The target is a CDI immunity protein domain-containing protein from Pseudobutyrivibrio, or possibly one domain of it, with the sequence: MDLLQELLFLVFQVDGKLDTTAMLRLADNKAAGIEGITCSYNPDDEDYRDGYVTIDYWLGIEDETQYIEKEKFYNALSKLCDKHLEINPEDGEKIRKYLYKIKNDLKI

The starting binder is a nanobody (VHH) of 116 residues: QVQLQESGGGLVQPGGSLRLSCAASGDVDSIDMLGWYRQSPGKQRELVATISNSGRTLHVYSVKGRFTISRENAKNAWYLQMNSLKPEDTGVYYCHAAYDFFLTSWGQGTQVTVSS

Predicted starting complex, target first:
């Protein structure tokens, strides 16, 4: 499991479901996370890199920062959302609204 | 799917150590992430530490430097080494396995009590 997949698991999943609160935080703040791992494309962040989503990981053995291409990040997140919607189609309007905002902020 | 069985809990004095074990049976190779969670009386279950199938670990601030999650591949077993235990660490500790993001299994829990 690479760091992007670990981020998706730890930040955007709760109790066997997509964490729609984390989706909202990402859409509103251009960043989301839990204690120890975050993702961000907020231009105000010190480690911001245009064209990328930054994943910071600091509660493991050593700190790690990766820069994930914005399209790769969005496609992985969108695929996770699609998987959730196969079982929970009632969340569709909310999730598509969040994805629309995220896509626009990533300038994809 | 796996079944998880925790062991190693008990009563210990402040400053003491315990080693929790999580034994897994079934489709153990399907586990993507294993975690330890704890629940103190009157509180919600909270994350303590995780280890991914790539070996990457995460420990929350309250336990970093005192607790260590690890895996022993030959035994299909995961461990939580808990050192410098404090009364605040008292609770039921649960092993948690996750597969393919949305499928999870929980153990039944093991009690840890830190008291004089």
């Amino acid at each position: 499991m690479d760091l992007l997949q670990e981020l998706l698991f730890l930040v955007f999943q709760v109790d066997g479901k997509l964490d729609t609160t984390a989706m909202l935080r990402l859409a509103d703040n251009k960043a989301a996370g839990i204690e120890g791992i975050t993702c961000s494309y907020n231009p105000d962040d010190e480690d911001y890199r245009d064209g990328y989503v930054t994943i910071d990981y600091w509660l493991g053995i050593e700190d790690e920062t990766q820069y994930i291409e914005k399209e790769k990040f969005y496609n992985a997140l969108s695929k996770l959302c699609d998987k959730h919607l196969e079982i929970n189609p009632e969340d569709g309007e909310k999730i598509r609204k969040y994805l629309y905002k995220i896509k626009n902020d990533l300038k994809i | 799917q796996v079944q998880l069985q925790e062991s190693g809990g008990g009563l210990v004095q402040p400053g003491g150590s315990l080693r929790l074990s999580c034994a897994a049976s079934g489709d153990v190779d399907s586990i993507d992430m294993l975690g330890w969670y704890r629940q103190s009386p009157g509180k919600q279950r909270e994350l303590v530490a995780t280890i991914s199938n790539s070996g990457r670990t995460l420990h929350v601030y309250s336990v970093k430097g005192r607790f260590t999650i690890s895996r022993e591949n030959a035994k299909n077993a995961w461990y939580l080494q808990m050192n410098s235990l404090k009364p605040e660490d008292t609770g039921v500790y649960y092993c948690h396995a996750a597969y393919d993001f949305f499928l999870t299994s929980w153990g039944q829990g093991t009690q840890v009590t830190v008291s004089s």

The site is largely helical. On the target, an N-terminal helix presents Glu6, Phe9 and Leu10, and a later helical stretch presents Leu80, Lys83 and His84. Loops contribute Gln13, Gly16, Glu35 and Leu59, and strands add Ile34 and Ile37. In the starting complex, the nanobody's CDR1 lies against the N-terminal helix, CDR2 reaches from target Glu6 to Leu59, and CDR3 sits between the helices. Numbering is sequential along each chain and follows no antibody scheme.

All structures and binding outcomes here are computational predictions, and none has been measured. Every change is made in the binder, and each mutant is compared with its parent, the best design up to that point.

T57P+L58R+A98Y ranks far worse than the starting design, and its complex cannot be modelled reliably. In the parent, the backbones of CDR2 residues Thr57 and Leu58 hydrogen-bond to target Tyr57, Leu58 rests against target Ile37, and Ala98 in CDR3 touches target Phe9. Proline removes a backbone donor, arginine brings charge to a nonpolar contact, and tyrosine needs much more room than alanine. Any of these could be responsible.

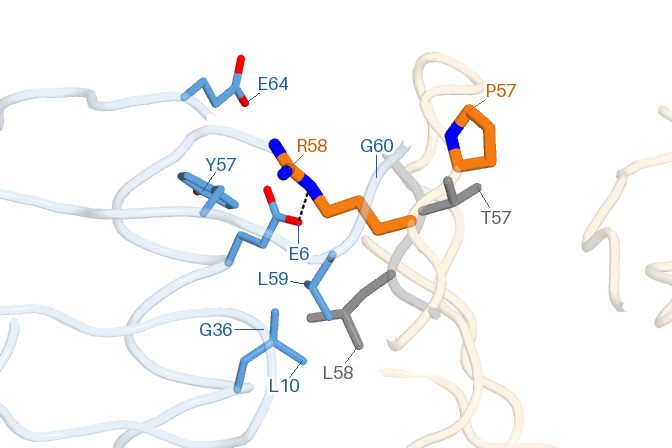
L58R and T57P near target Leu10, Tyr57 and Leu59, with old side chains in gray, new ones in orange and target residues in blue. In every panel, a dashed line is a polar contact in that particular model; the description keeps to bonds found in a majority of the models.

M33W+H59L+A98V is also computed to be strongly unfavorable, with no dependable binding arrangement. The parent's Met33, in CDR1, lies across target Glu6, Phe9 and Leu10, while its His59 pairs backbone to backbone with target Leu59. Binder positions 33 and 98 both face Phe9, so enlarging them together may crowd that ring, although H59L cannot be excluded as a cause.

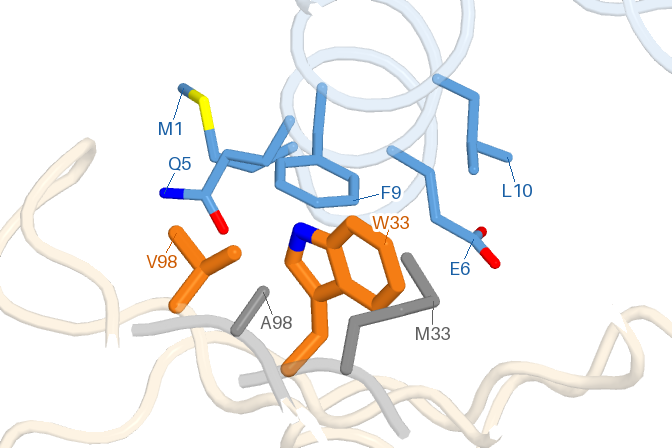
M33W and A98V beside target Glu6, Phe9 and Leu10.

F102V ranks worse. The CDR3 phenylalanine spans the target loop from Gln13 to Leu18 and the helical residues Leu80, Lys83 and His84, whereas valine reaches only Lys83. The salt bridge from binder Asp100 to that lysine also disappears. A few contacts form elsewhere, but they apparently cannot make up for a side chain too short to fill this space.

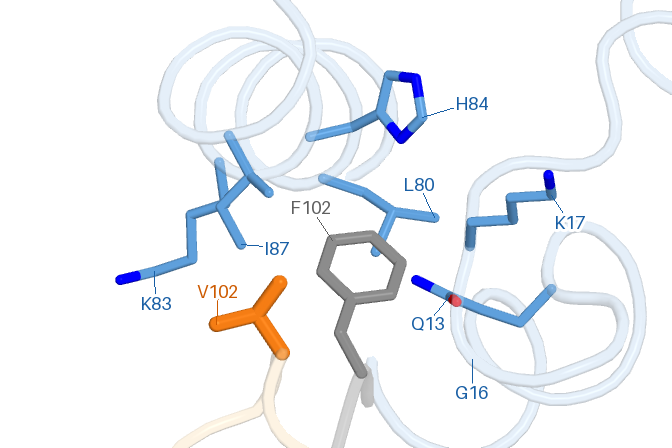
F102V among target Gln13, Gly16, Leu80, Lys83 and His84.

L58Y is computed to be favorable and becomes the parent. Leucine at this CDR2 position meets target Gly36, Ile37 and Tyr57. Tyrosine instead lies against target Leu10, Ile34 and Leu59 and forms a hydrogen bond with the backbone of Glu35, while binder Met33 gives up its contact with Leu10. The broad ring seems well suited to gathering these aliphatic side chains into one cluster.

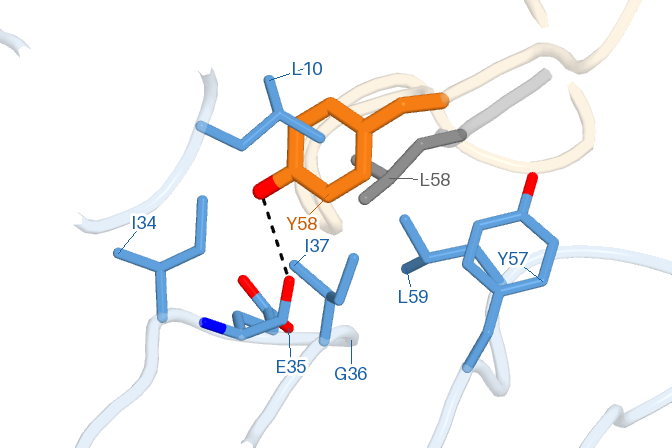
L58Y with target Leu10, Ile34, Glu35, Ile37 and Leu59.

R56L ranks better and is carried forward along with L58Y. The CDR2 arginine forms a salt bridge with target Glu6 and touches Leu3 and Tyr57. Leucine gives up the bridge, keeps Leu3 and adds target Leu59. Hydrogen bonds from binder Asn53 and Ser54 to target Met1 are lost, but the framework becomes more involved: binder Tyr37 hydrogen-bonds to target Gln13, and both it and binder Arg45 meet target Asp15. The gain may come from the local nonpolar contact, the wider adjustment, or both.

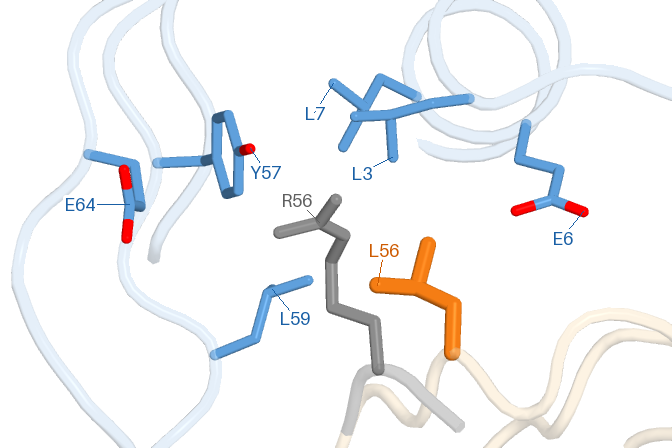
R56L near target Leu3, Glu6, Tyr57 and Leu59.

With Y58N, the ranking is far worse and the model finds no convincing placement for the nanobody. Asparagine can form hydrogen bonds, but it is short and polar. It probably cannot cover the surface of target Leu10, Ile34, Ile37 and Leu59 as the parent's tyrosine does.

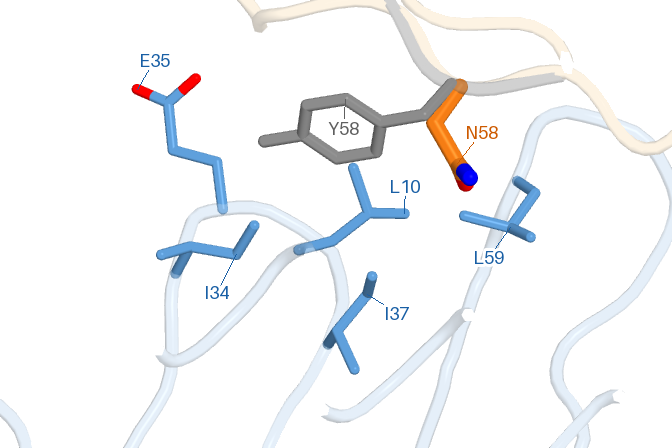
Y58N, superposed on the parent's pose, with target Leu10, Ile34, Ile37 and Leu59.

F101Q is computed to be highly unfavorable. In this parent, Phe101 of CDR3 lies among target Met1, Gln5, Lys79, Leu80 and Lys83. Glutamine touches only target Phe9, and contacts from binder Tyr37 to target Asp15 and from binder Phe102 to target Gly16 are lost as well. The amide may sit poorly here and disturb its neighbors, though that is only an inference.

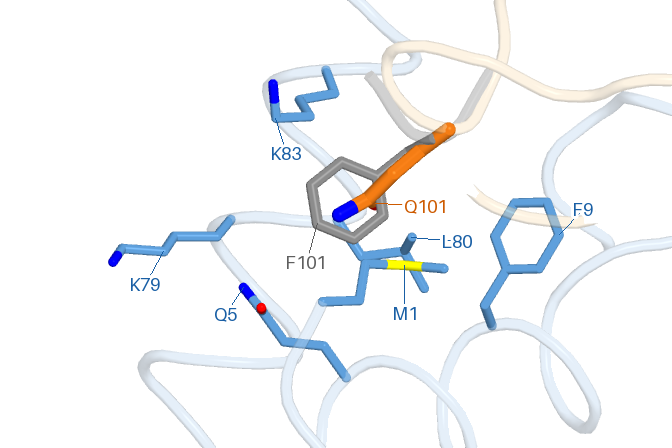
F101Q among target Gln5, Phe9, Lys79, Leu80 and Lys83.

S52G+Y58S+F101L ranks far below the parent and yields no trustworthy complex. It removes the hydroxyl with which binder Ser52 bonds to target Glu6, along with the rings at positions 58 and 101. Given the result for Y58N, a small polar residue at 58 is a plausible cause, but the changes are not separated.

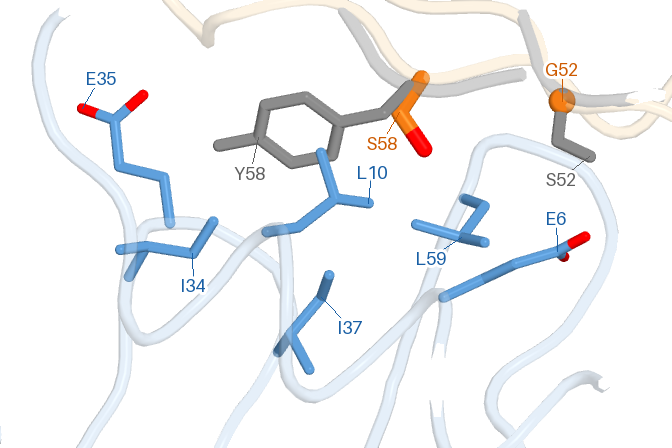
Y58S and S52G, superposed on the parent's pose, near target Glu6, Leu10, Ile34 and Leu59.

M33F+Y99F+T104N ranks better, and all three changes pass into the new parent. Binder Phe33 meets the same target residues as the methionine it replaces (Met1, Glu6, Phe9 and Leu10), now with a flat, rigid surface. Position 99 has no persistent target contact as either residue. Binder Thr104 only grazes target Gly16, whereas Asn104 rests on it and hydrogen-bonds to its backbone. A few contacts elsewhere are lost, including that of binder Thr50 with target Leu10. The ring at 33 and the new hydrogen bond are both reasonable explanations, and neither can be credited alone.

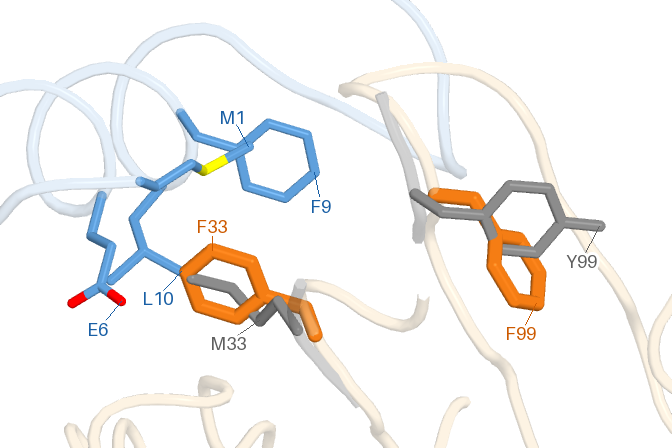
M33F and Y99F, with target Met1, Glu6, Phe9 and Leu10.

Y58F is computed to be about neutral, so the parent keeps its tyrosine. Phenylalanine loses the hydrogen bond to the backbone of target Glu35 but still covers Leu10, Ile34, Ile37 and Leu59. Elsewhere, binder Gln44 and Arg45 gain contacts with target Val14 and Asp15, and binder Glu46 comes near the similarly charged Glu35. Together with L58Y and Y58N, this suggests that the ring matters more than the hydroxyl.

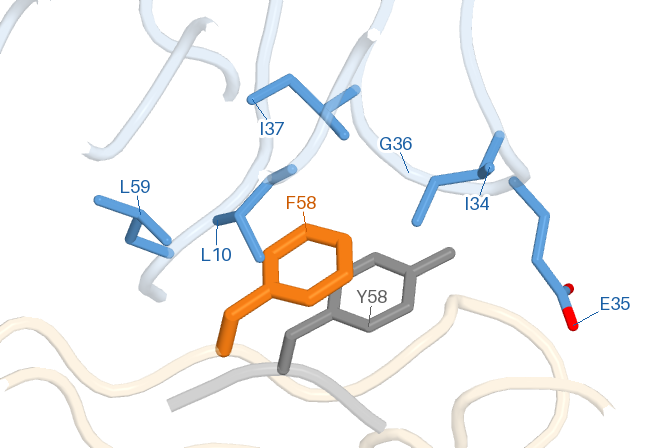
Y58F with target Leu10, Ile34, Glu35, Ile37 and Leu59.

L56V+F101M+L103E ranks much worse. Binder Val56 touches target Tyr57 in place of Leu59, and binder Met101 moves to target Leu8, Ala76 and Gln13, retaining only Gln5 of its former partners. At CDR3 position 103, leucine's contact with target Ile87 has no lasting counterpart in glutamate. The framework also loses its hydrogen bond to target Gln13 and its salt bridge with Asp15. Such scattered losses suggest a shift of the whole interface that cannot be assigned to one change.

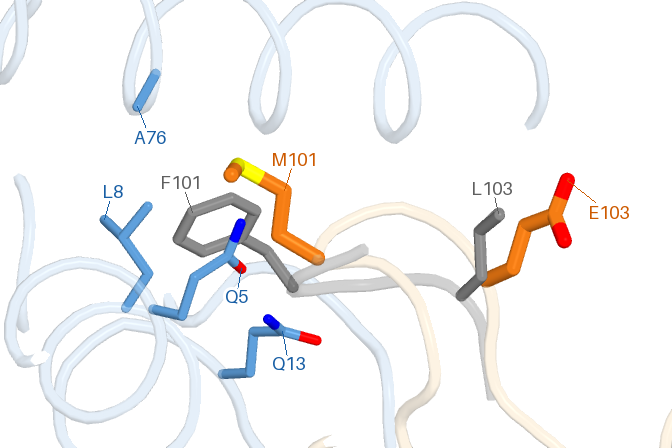
F101M and L103E, with the parent superposed on the mutant's pose, near target Gln5, Leu8, Gln13 and Ala76.

F33N+D100E+L103W is computed to be unfavorable. Binder Asn33 retains only target Phe9 from the surface that phenylalanine covers. Binder Glu100 loses the aspartate's salt bridge with target Lys83 yet remains near the negative charge of Glu86, while binder Trp103 meets target Ile87 just as leucine does. The contacts point toward the first two changes, without showing how much each costs.

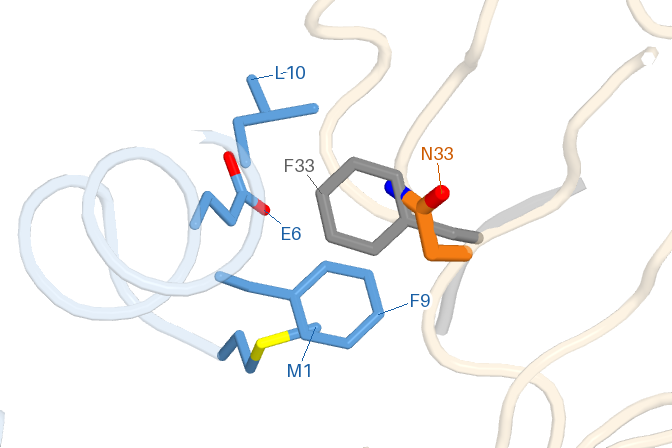
F33N facing target Met1, Glu6, Phe9 and Leu10.

F33L on its own ranks worse. Leucine is nonpolar, but like asparagine it touches only target Phe9, leaving Met1, Glu6 and Leu10. Binder Thr50 takes up contact with Leu10 and binder Lys64 bonds to the backbone of target Trp58, without restoring the ranking. Position 33 therefore appears to need reach as well as hydrophobicity.

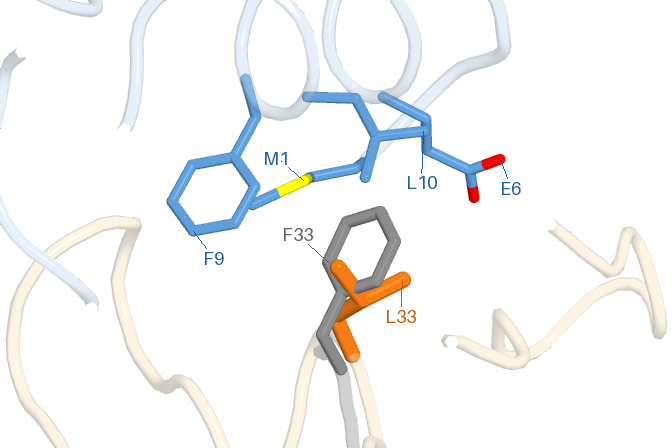
F33L facing target Met1, Glu6, Phe9 and Leu10.

For T50V, the computed effect is unfavorable. Threonine at this CDR2 position makes only marginal contact with target Leu10. Valine, of similar shape but without the hydroxyl, settles against it, and binder Phe33 loses its own contact with that leucine. The two positions may compete for Leu10, so that an added nonpolar contact displaces a more useful one.

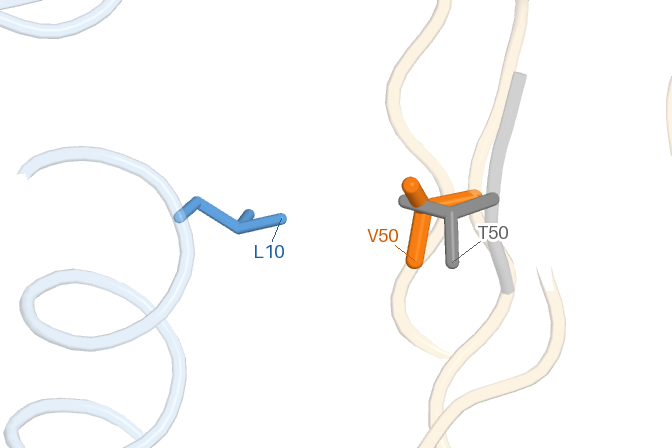
T50V beside target Leu10.

S54N+Y58H+F101Y ranks far worse, and its binding mode remains unresolved. The changes replace a serine that hydrogen-bonds to target Glu6, put a smaller and more polar ring into the cluster around target Ile34, and add a hydroxyl near target Leu80. Histidine at 58 would fit the pattern of polar residues faring badly there, but it is not tested alone.

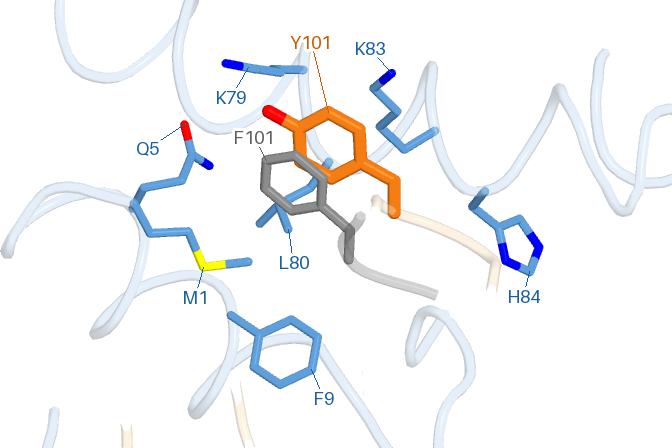
F101Y, superposed on the parent's pose, among target Gln5, Lys79, Leu80 and Lys83.

F101S ranks about level with the parent and is not adopted. Serine keeps only target Lys83, giving up Met1, Gln5, Lys79 and Leu80. The ring at 101 thus seems dispensable in this parent, and the failure of F101Q cannot simply be put down to lost aromatic surface or added polarity. The two mutants have different parents, and their contacts do not explain the contrast.

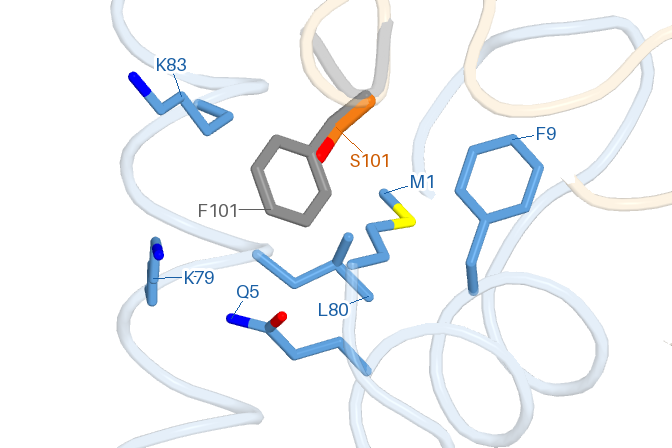
F101S among target Gln5, Lys79, Leu80 and Lys83.

S54G makes little computed difference, and serine is retained. The serine's hydrogen bond to target Glu6 is replaced by one from the glycine backbone. The carboxylate still has a partner at this point of CDR2, which probably explains the tolerance.

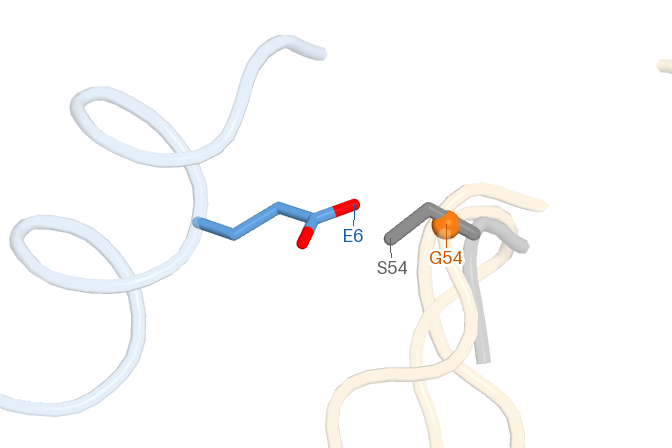
S54G beside target Glu6.

F102V, now made in the current parent, again ranks worse. Valine holds only target Lys83, where phenylalanine also reaches Phe9, Gly16, Lys17, Leu18, Leu80 and His84. Binder Phe101 loses target Lys79 and Lys83, and binder Phe33 loses target Met1, although the framework gains some contact with the target's Asp15 and Gly16. The same result in two backgrounds supports a role for Phe102 as an anchor.

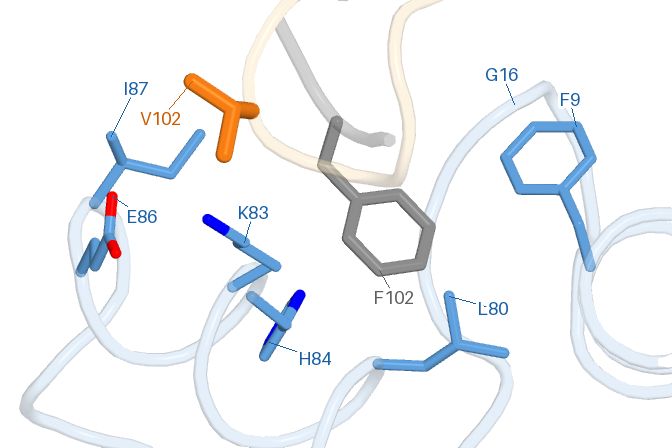
F102V among target Phe9, Gly16, Leu80, Lys83 and His84.

The best design overall carries M33F+R56L+L58Y+Y99F+T104N. It ranks far better than the starting nanobody, and its interface is predicted with confidence. Its sequence is: QVQLQESGGGLVQPGGSLRLSCAASGDVDSIDFLGWYRQSPGKQRELVATISNSGLTYHVYSVKGRFTISRENAKNAWYLQMNSLKPEDTGVYYCHAAFDFFLNSWGQGTQVTVSS

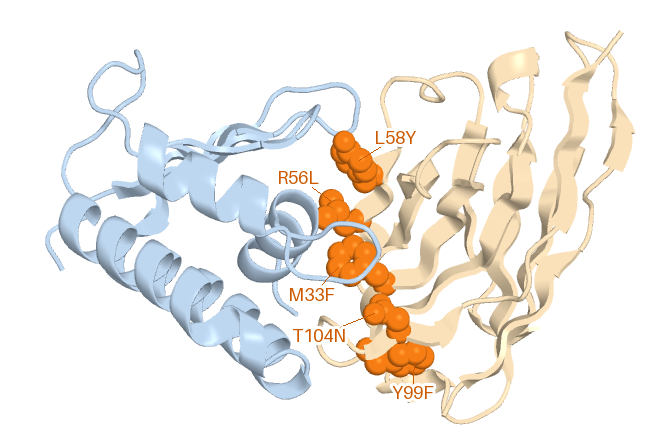
The whole final complex, with the target in pale blue, the binder in pale orange and side chains that differ from the start as orange spheres.

The predictions favor a binder that presents aromatic side chains at three positions. Position 58 takes tyrosine or phenylalanine against target Leu10, Ile34, Ile37 and Leu59. Phe102 fills the space between the target's Gly16 loop and Leu80, Lys83 and His84, and Phe33 spreads across the N-terminal helix. Leucine is preferred to arginine at 56, beside target Leu59, even at the price of a salt bridge.

Polar contacts surround these rings in the best model: binder Ser52 and Ser54 with target Glu6, Tyr37 with target Gln13, Arg45 with target Asp15, Asp100 with target Lys83, and Asn104 with the backbone of target Gly16. Most are not tested individually. Position 54 accepts glycine, and position 101 accepts serine despite its many contacts as phenylalanine. The predictions argue against small polar residues at 58, shorter side chains at 33 and 102, valine at 50 and glutamine at 101. Enlarging Ala98 also calls for caution, although the evidence there comes only from combined changes.